Researcher: The target is a GAE domain-containing protein from Dothideomycetidae fungi, and the binder is an antibody Fv. The site lies mostly on beta strands, with some loop residues, and mixes hydrophobic, polar and charged side chains.

The target sequence is: MADAQSNGNGPPATAPAQAPAGAAGGGDDEWEFSSSLPDQPTELTVTNSRIKTVFSVHRENDEIVISSRISNNTAQAISDLTFQLAVTKGLSLHLQPQSSRSLAPSQSNGITQTIRLQGVERGKGNGVKLRWRAGYSIAGVGMNEQGEIVGLGVL

The starting Fv, numbered sequentially along each chain, is: VH: QVQLVQSGAEVKKPGASVKVSCKASGYISDLSDFHWVRQAPGQRLEWMGWIYPKNGKTRYSQKFQDRVTITRDTSTTTAYMELSSLRSEDTAVYYCALGGEDDFIDVFEIWGQGTMVTVSS VL: DIVMTQSPDSLAVSLGERATINCKSSQSLLNKYNQINALAWYQQKPGQPPNLLIYWADLRASGVPDRFSGSGSGTDFTLTISSLQAEDVAVYYCHQSRSPPHTFGGGTKVEIK

This is the structural model for those sequences.
């Protein structure tokens, strides 16, 4: 229940800087080796406008881990980018620091960020709602993008 | 759409108690909390506390802790606020509000119409 | 408790002119875990409950006209009405939900000059 007046977030769990590599493909091992592969992340295109934001989502123990990657779709530099994210009440969300606040013209995946969610029961990831906002500047002009994500996958 | 309908105006004497009801119509998210906020004439809004209707858990502003009781009726989706040992400075409009019905707003988008409580000798 | 201080207490503005209302909090309202400022603005007309205008410091609630905008971060916040209309005569309150208890500013009464 919301002891922290509807905006409390729990402390983060330990997180890797990048999501582990997930691999499809059978490799040279025969059958049955797929049970030894890490869980395949689910990818979500969060937005694809002036910026492109993609979430790779997987579960680590009791947490859902999101690896966020932001690209610059424009021919102009982006500066002062801040990504904000809110989640369904009752869950704990922690945005780890962004790798950068700027993107060179046409830069792919120039801002990365790890996001951790606690409190989502196994199999219930499609019940998660997120609201996001990205504020940034191009040539000194402030821009905003925002949206919602309904469901992260079964997880 | 959810609407909050509150009980009617009350006139009370000092030392009495008042109990104000707040009934929700329409769907309420399982995560919604009822909040109580009052406003004395010409004064700012003042948060009093909240209740989670599903399990009855409450939290009160320390200012009102000793005098306020917030309860609910699980069968009717109704919250109640009772304020005891009334004083003239408790004269105010008492509002109920939902704390983030759509889960993304940490603020009060849905308010009841308000209940005027007048405390006079 | 987080103290919310609004200024000015009242403001008289001609139709079509800009109104600017400031709100200062005694502590940062920025939640470092989600990067959200837990600051909202409400409009209240006589005899009515408050009506949500702005949340997260700068996002307009559904149905709120574009002339209303919010800005600021941390401890200093501003509500701007870019072109005042007759129906904007009201008292405006800022509200913090960062830390219990929820607290509100003292209000700013906006009137037509």

What kind of evidence do we have?

Modeller: All structures and binding effects here are computed, not measured, and may be mistaken. The starting Fv is the current lead, though it has no reliable placement on the target, so its contacts are unknown.

Researcher: What does light-chain Asn34Pro + Gln35Asn do, in CDR-L1?

Modeller: The pair is predicted to be damaging, and the binder's position stays uncertain. Proline restricts the backbone and removes an amide hydrogen, which may not suit this loop.

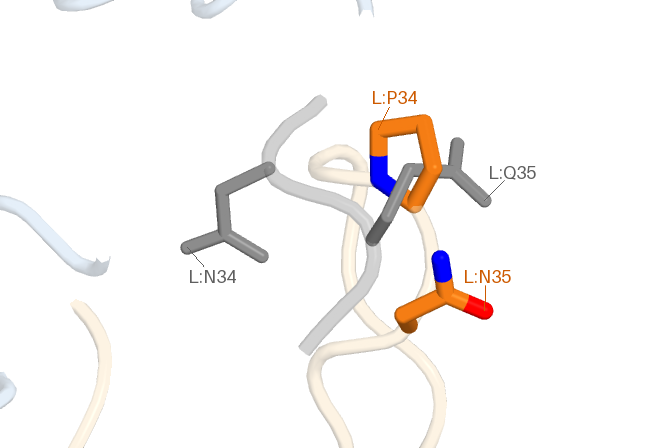
Light-chain Asn34Pro + Gln35Asn, with old side chains gray and new ones orange; target residues, blue in these close-ups, are too distant to appear here. Dashes in these pictures mark polar contacts in a single prediction; the text goes by what most predictions agree on, which may be fewer bonds.

Researcher: And heavy-chain Asn55Asp + Asp103Gln, in CDR-H2 and CDR-H3, with light-chain Gln35Thr?

Modeller: Predicted affinity is lower. The variant moves a negative charge between loops, but without a dependable pose I cannot say which mutation matters.

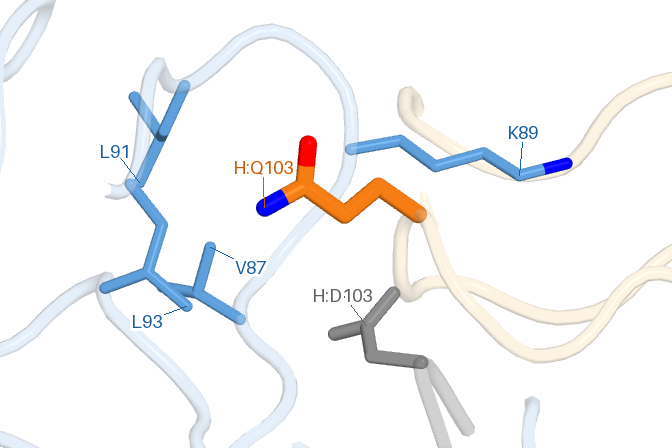
Heavy-chain Asp103Gln with target Val87, Lys89, Leu91 and Leu93.

Researcher: What about light-chain Leu59Gln alone, in CDR-L2?

Modeller: It is predicted to be damaging, again with no settled placement. A useful hydrophobic surface may have been lost.

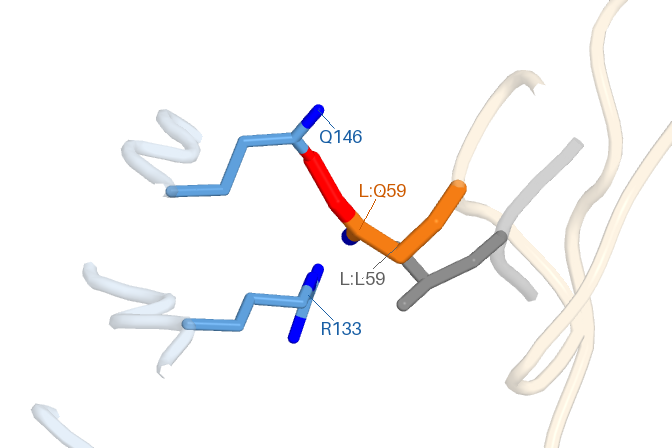
Light-chain Leu59Gln with target Arg133 and Gln146.

Researcher: How does light-chain Ile36Asn + Ala38Asp fare, in CDR-L1?

Modeller: Predicted affinity falls. Two nonpolar residues become polar, which could be costly if they are buried, but the docking is too uncertain to tell.

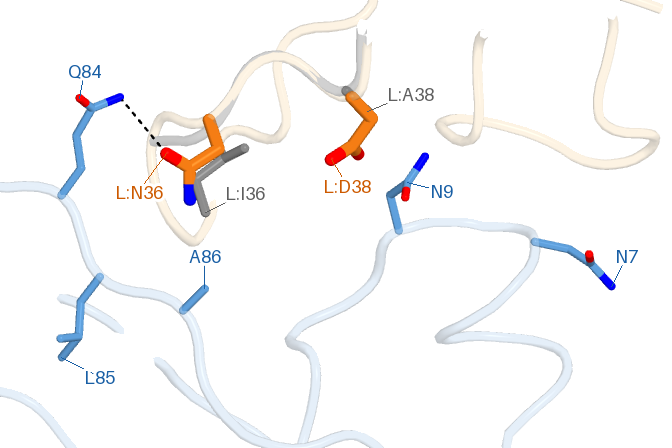
Light-chain Ile36Asn + Ala38Asp with target Gln84, Leu85 and Ala86.

Researcher: And light-chain Asn31Ser + Asn34Phe, in the same loop?

Modeller: This too is predicted to be damaging. No trustworthy interface emerges to explain why.

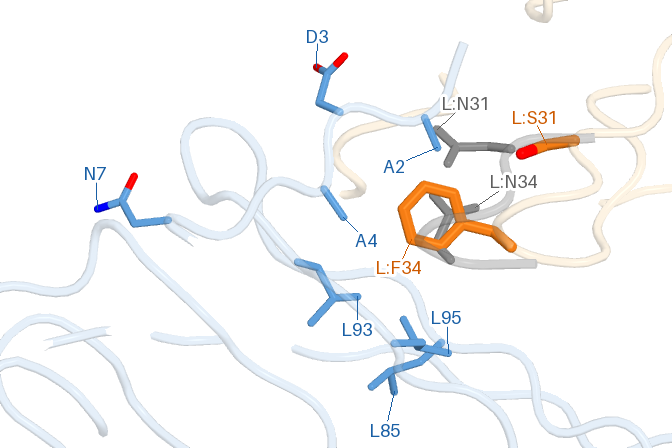
Light-chain Asn31Ser + Asn34Phe with target Leu85, Leu93 and Leu95.

Researcher: What happens with heavy-chain Phe104Ile and light-chain Arg98Tyr, one in each CDR3?

Modeller: They are predicted to be tolerated, with little change in affinity. A pose does emerge, with heavy-chain Ile104 against target Ala86, Val87, Lys129, Leu130 and Arg131, while light-chain Tyr98 makes no lasting contact. That patch seems able to take a hydrophobic side chain, but the variant is not kept.

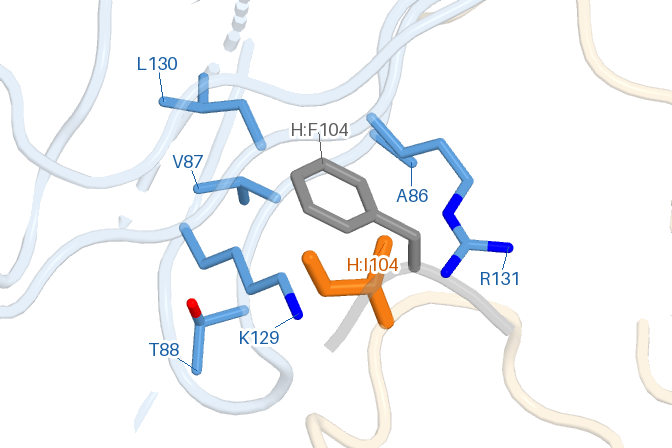
Heavy-chain Phe104Ile with target Ala86, Val87, Lys129, Leu130 and Arg131.

Researcher: What about heavy-chain Gly99Asn, in CDR-H3, with light-chain Asn34Val + Tyr55Leu, the latter in the framework?

Modeller: Predicted affinity is lower, and the pose is unresolved, so the cause is unclear. The starting Fv remains the current lead.

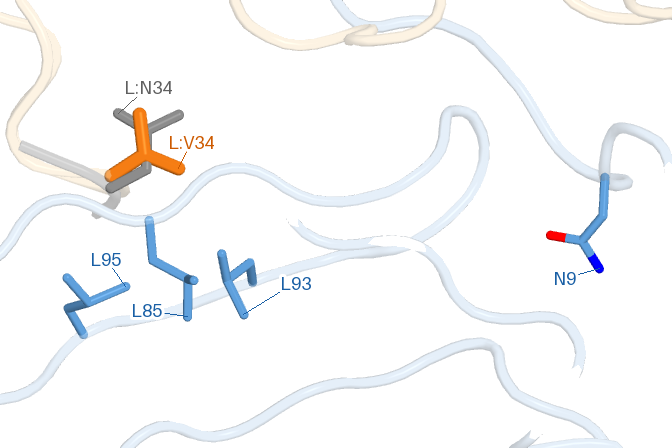
Light-chain Asn34Val with target Leu85, Leu93 and Leu95.

Researcher: And light-chain Gln35Asn by itself?

Modeller: It is predicted to be advantageous and becomes the current lead. Light-chain Asn35 rests against target Thr82 and Gln84, hydrogen-bonds to the backbone of target Phe83, and bonds through its own backbone to target Gln84. The shorter side chain probably places its amide well for this strand. It also suggests that Asn34Pro was the liability when the two came together.

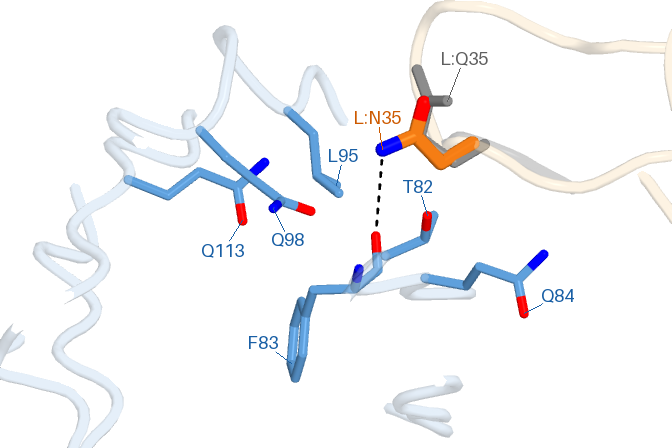
Light-chain Gln35Asn with target Thr82, Phe83 and Gln84.

Researcher: What does light-chain Tyr33Asn + Pro100Tyr do?

Modeller: Tyr33, in CDR-L1, lies against target His94 and makes a backbone-to-backbone hydrogen bond with target Leu95. Pro100, in CDR-L3, has no stable contact. Predicted affinity is higher, so both mutations are carried forward. Light-chain Asn33 keeps the backbone bond and hydrogen-bonds to target His94, and light-chain Asn35 now touches target Leu95. A polar partner may suit the histidine, though I cannot exclude an indirect effect of light-chain Tyr100, which stays off the target.

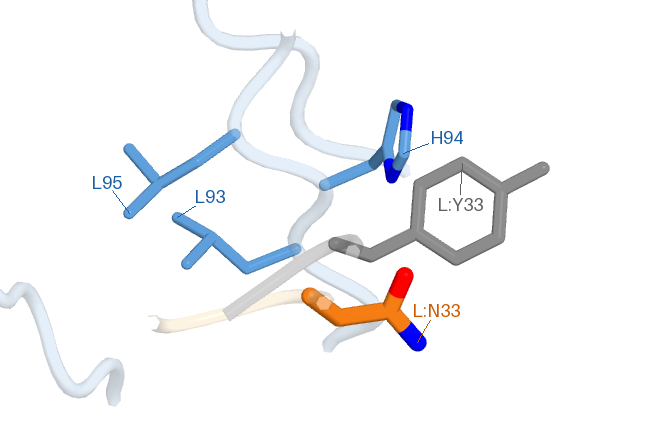
Light-chain Tyr33Asn with target Leu93, His94 and Leu95.

Researcher: And heavy-chain Val107Ile, in CDR-H3, with light-chain Asn34Ala?

Modeller: The valine has no steady contact, and the asparagine pairs its backbone with that of target Leu85. The variant is predicted to be damaging. Light-chain Ala34 preserves that bond and heavy-chain Ile107 grazes target Arg131, but the binder shifts and light-chain Asn35 leaves target Leu95. These small differences offer no clear explanation.

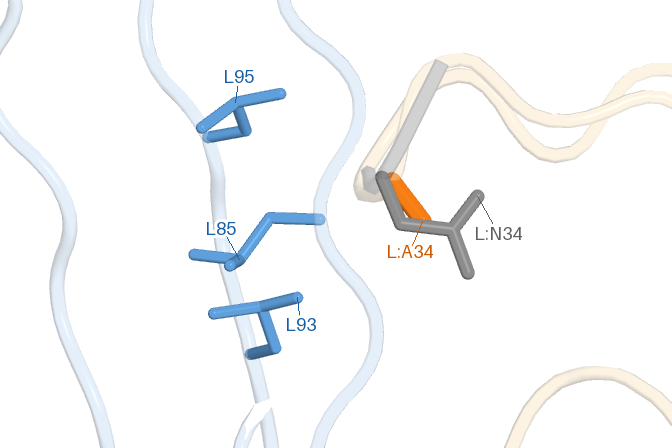
Light-chain Asn34Ala with target Leu85, Leu93 and Leu95.

Researcher: How about heavy-chain Gly100Ser, in CDR-H3, with light-chain Asn34His?

Modeller: The glycine's backbone hydrogen-bonds to target Lys89, and the asparagine has its backbone bond with target Leu85. This pair is predicted to be advantageous, giving a new current lead. Both bonds survive, and light-chain His34 adds a hydrogen bond to the backbone of target Leu85 while leaning on target Leu93. As the pose adjusts, light-chain Asn33 settles against target His94 and light-chain Asn35 loses target Leu95. Histidine may fit because it offers both a ring and hydrogen bonding, unlike the proline, phenylalanine, valine and alanine tried there, though none was tested alone.

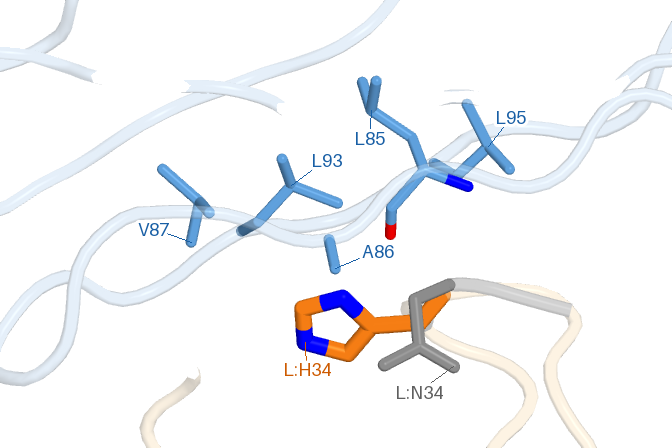
Light-chain Asn34His with target Leu85, Val87 and Leu93.

Researcher: What about heavy-chain Ser32Glu, in CDR-H1, with light-chain Asp58Ile, in CDR-L2?

Modeller: The serine has no regular partner, while the aspartate forms a salt bridge with target Arg133. Predicted affinity is far lower. The binder moves, and neither new residue holds a contact. Losing the charge pair is the likeliest cause, although the added glutamate may contribute.

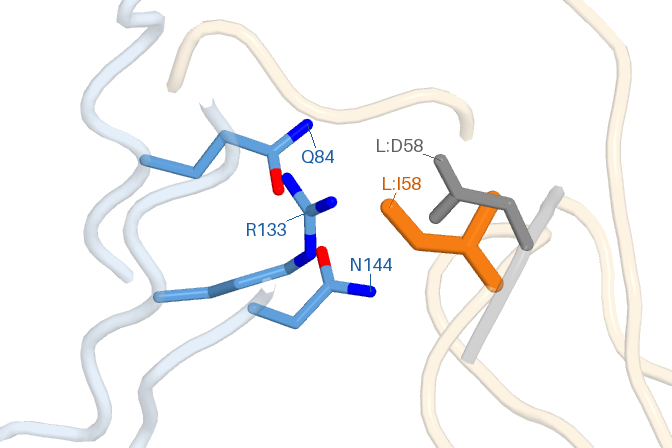
Light-chain Asp58Ile with target Gln84, Arg133 and Asn144.

Researcher: And heavy-chain Asp102Phe + Phe104Pro, both in CDR-H3?

Modeller: Asp102 touches target Ala86 and forms a salt bridge with target Arg131, and Phe104 has no stable contact. Predicted affinity rises, and this becomes the current lead. In a shifted pose, heavy-chain Phe102 covers target Ala86, Val87, Lys129, Leu130, Arg131 and Glu148. Heavy-chain Pro104 meets target Ala86, and heavy-chain Asp103 gains a backbone-to-backbone bond with target Val87. Burying a ring against nonpolar residues and the hydrocarbon stems of charged ones may outweigh the lost salt bridge, and proline may steady the loop.

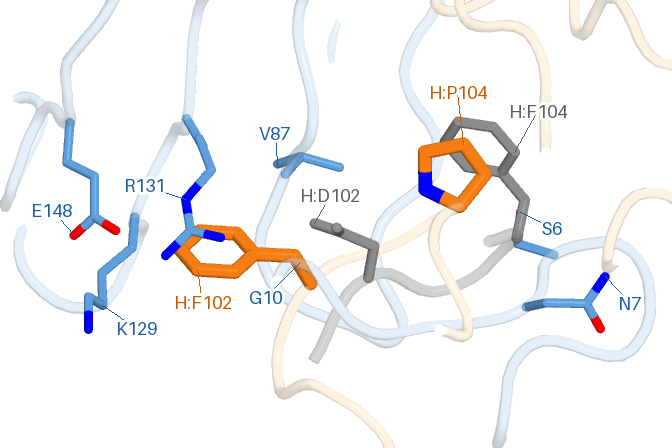
Heavy-chain Asp102Phe + Phe104Pro with target Val87, Lys129, Arg131 and Glu148.

Researcher: What happens with light-chain Trp56Ser + Ala61Met, in CDR-L2?

Modeller: The tryptophan lies across target Gln84, Ala86, Arg131 and Arg133, while the alanine makes no lasting contact. The pair is predicted to be tolerated, with affinity about level, and is not kept. Neither new residue engages the target, but the binder shifts and heavy-chain Ile105 settles on target Ala86. That may compensate, so an extensive contact need not be essential.

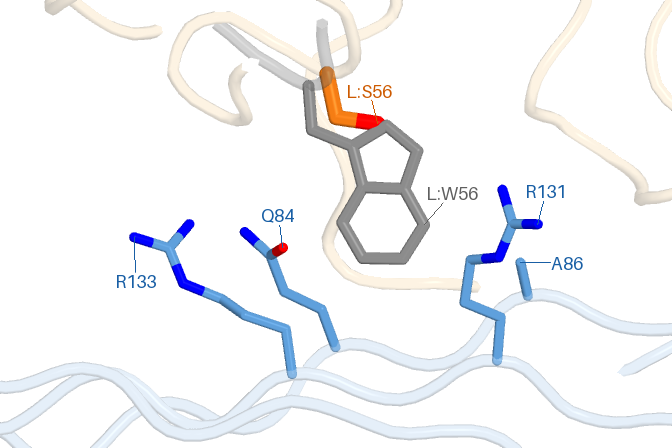
Light-chain Trp56Ser with target Gln84, Ala86, Arg131 and Arg133.

Researcher: And light-chain Ile36Val + Ser97Glu?

Modeller: Ile36 sits against target Gln84 and Ala86, and Ser97, in CDR-L3, has no steady partner. Predicted affinity is essentially unchanged, so the current lead stands. Light-chain Val36 reaches only target Gln84, and light-chain Glu97 finds no partner. In the shifted pose, light-chain Asn35 and Trp56 lose their packing against target Gln84 and Arg131 respectively. Heavy-chain Ile105 again moves onto target Ala86, perhaps offsetting the losses.

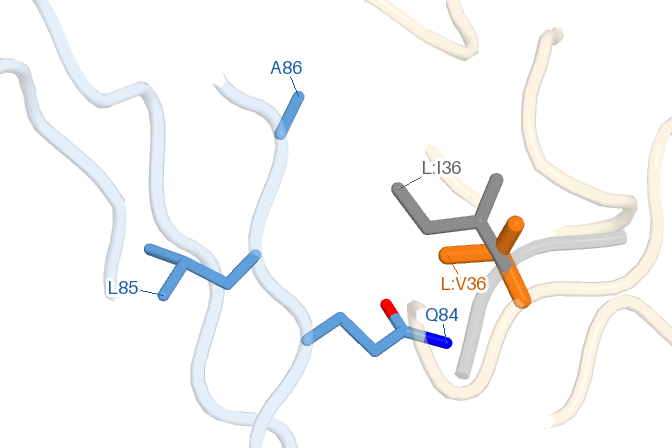
Light-chain Ile36Val with target Gln84, Leu85 and Ala86.

Researcher: What about heavy-chain Leu31His + Ile105Asp + Glu109Gly?

Modeller: Leu31, in CDR-H1, only brushes target Thr88 and Lys89. In CDR-H3, Ile105 skims target Ala86 and Glu109 has no stable contact. The combination is predicted to be advantageous and is kept. The pose shifts, and heavy-chain His31 rests on target Thr88, while heavy-chain Asp105 and Gly109 hold no contacts. The firmer fit at the threonine may help, but the contacts explain little and the effects cannot be separated.

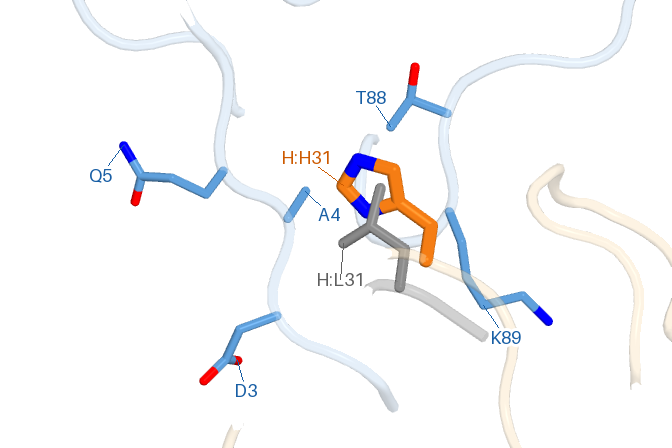
Heavy-chain Leu31His with target Thr88 and Lys89.

Researcher: Which design is best overall?

Modeller: That last variant, with far higher predicted affinity than the start and a confidently modelled interface. It carries heavy-chain Leu31His + Gly100Ser + Asp102Phe + Phe104Pro + Ile105Asp + Glu109Gly and light-chain Tyr33Asn + Asn34His + Gln35Asn + Pro100Tyr.

Its sequence is: VH: QVQLVQSGAEVKKPGASVKVSCKASGYISDHSDFHWVRQAPGQRLEWMGWIYPKNGKTRYSQKFQDRVTITRDTSTTTAYMELSSLRSEDTAVYYCALGSEFDPDDVFGIWGQGTMVTVSS VL: DIVMTQSPDSLAVSLGERATINCKSSQSLLNKNHNINALAWYQQKPGQPPNLLIYWADLRASGVPDRFSGSGSGTDFTLTISSLQAEDVAVYYCHQSRSYPHTFGGGTKVEIK

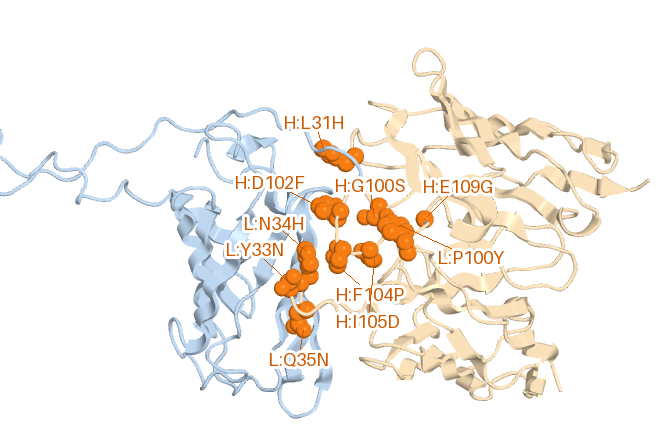
The whole final complex, with the target pale blue, the binder pale orange and side chains that differ from the start as orange spheres.

Researcher: So what does this target want from a binder?

Modeller: The predictions favor hydrogen bonding to its exposed backbone. Light-chain Asn33, His34 and Asn35 provide this at target Leu95, Leu85 and Phe83, with compact polar side chains, and heavy-chain Glu101 and Asp103 do so at target Lys89, Val87 and Gly90.

They also favor a large hydrophobic residue, heavy-chain Phe102, on the patch around target Ala86, Val87 and Leu130, with heavy-chain Pro104 beside it and heavy-chain His31 on target Thr88. Acidic residues meet the surrounding positive charges: light-chain Asp58 pairs with target Arg133, heavy-chain Glu101 with target Lys129, and heavy-chain Asp106 with target Lys89. Light-chain Ile36 and Trp56 add packing but appear replaceable by smaller residues.

The predictions argue against proline at light-chain position 34 and glutamine in place of light-chain Leu59, which ends up against target Arg133. On evidence from combined mutations, they also discourage other nonpolar residues at light-chain position 34, polar ones at light-chain positions 36 and 38 together, and above all removing the acid at light-chain position 58.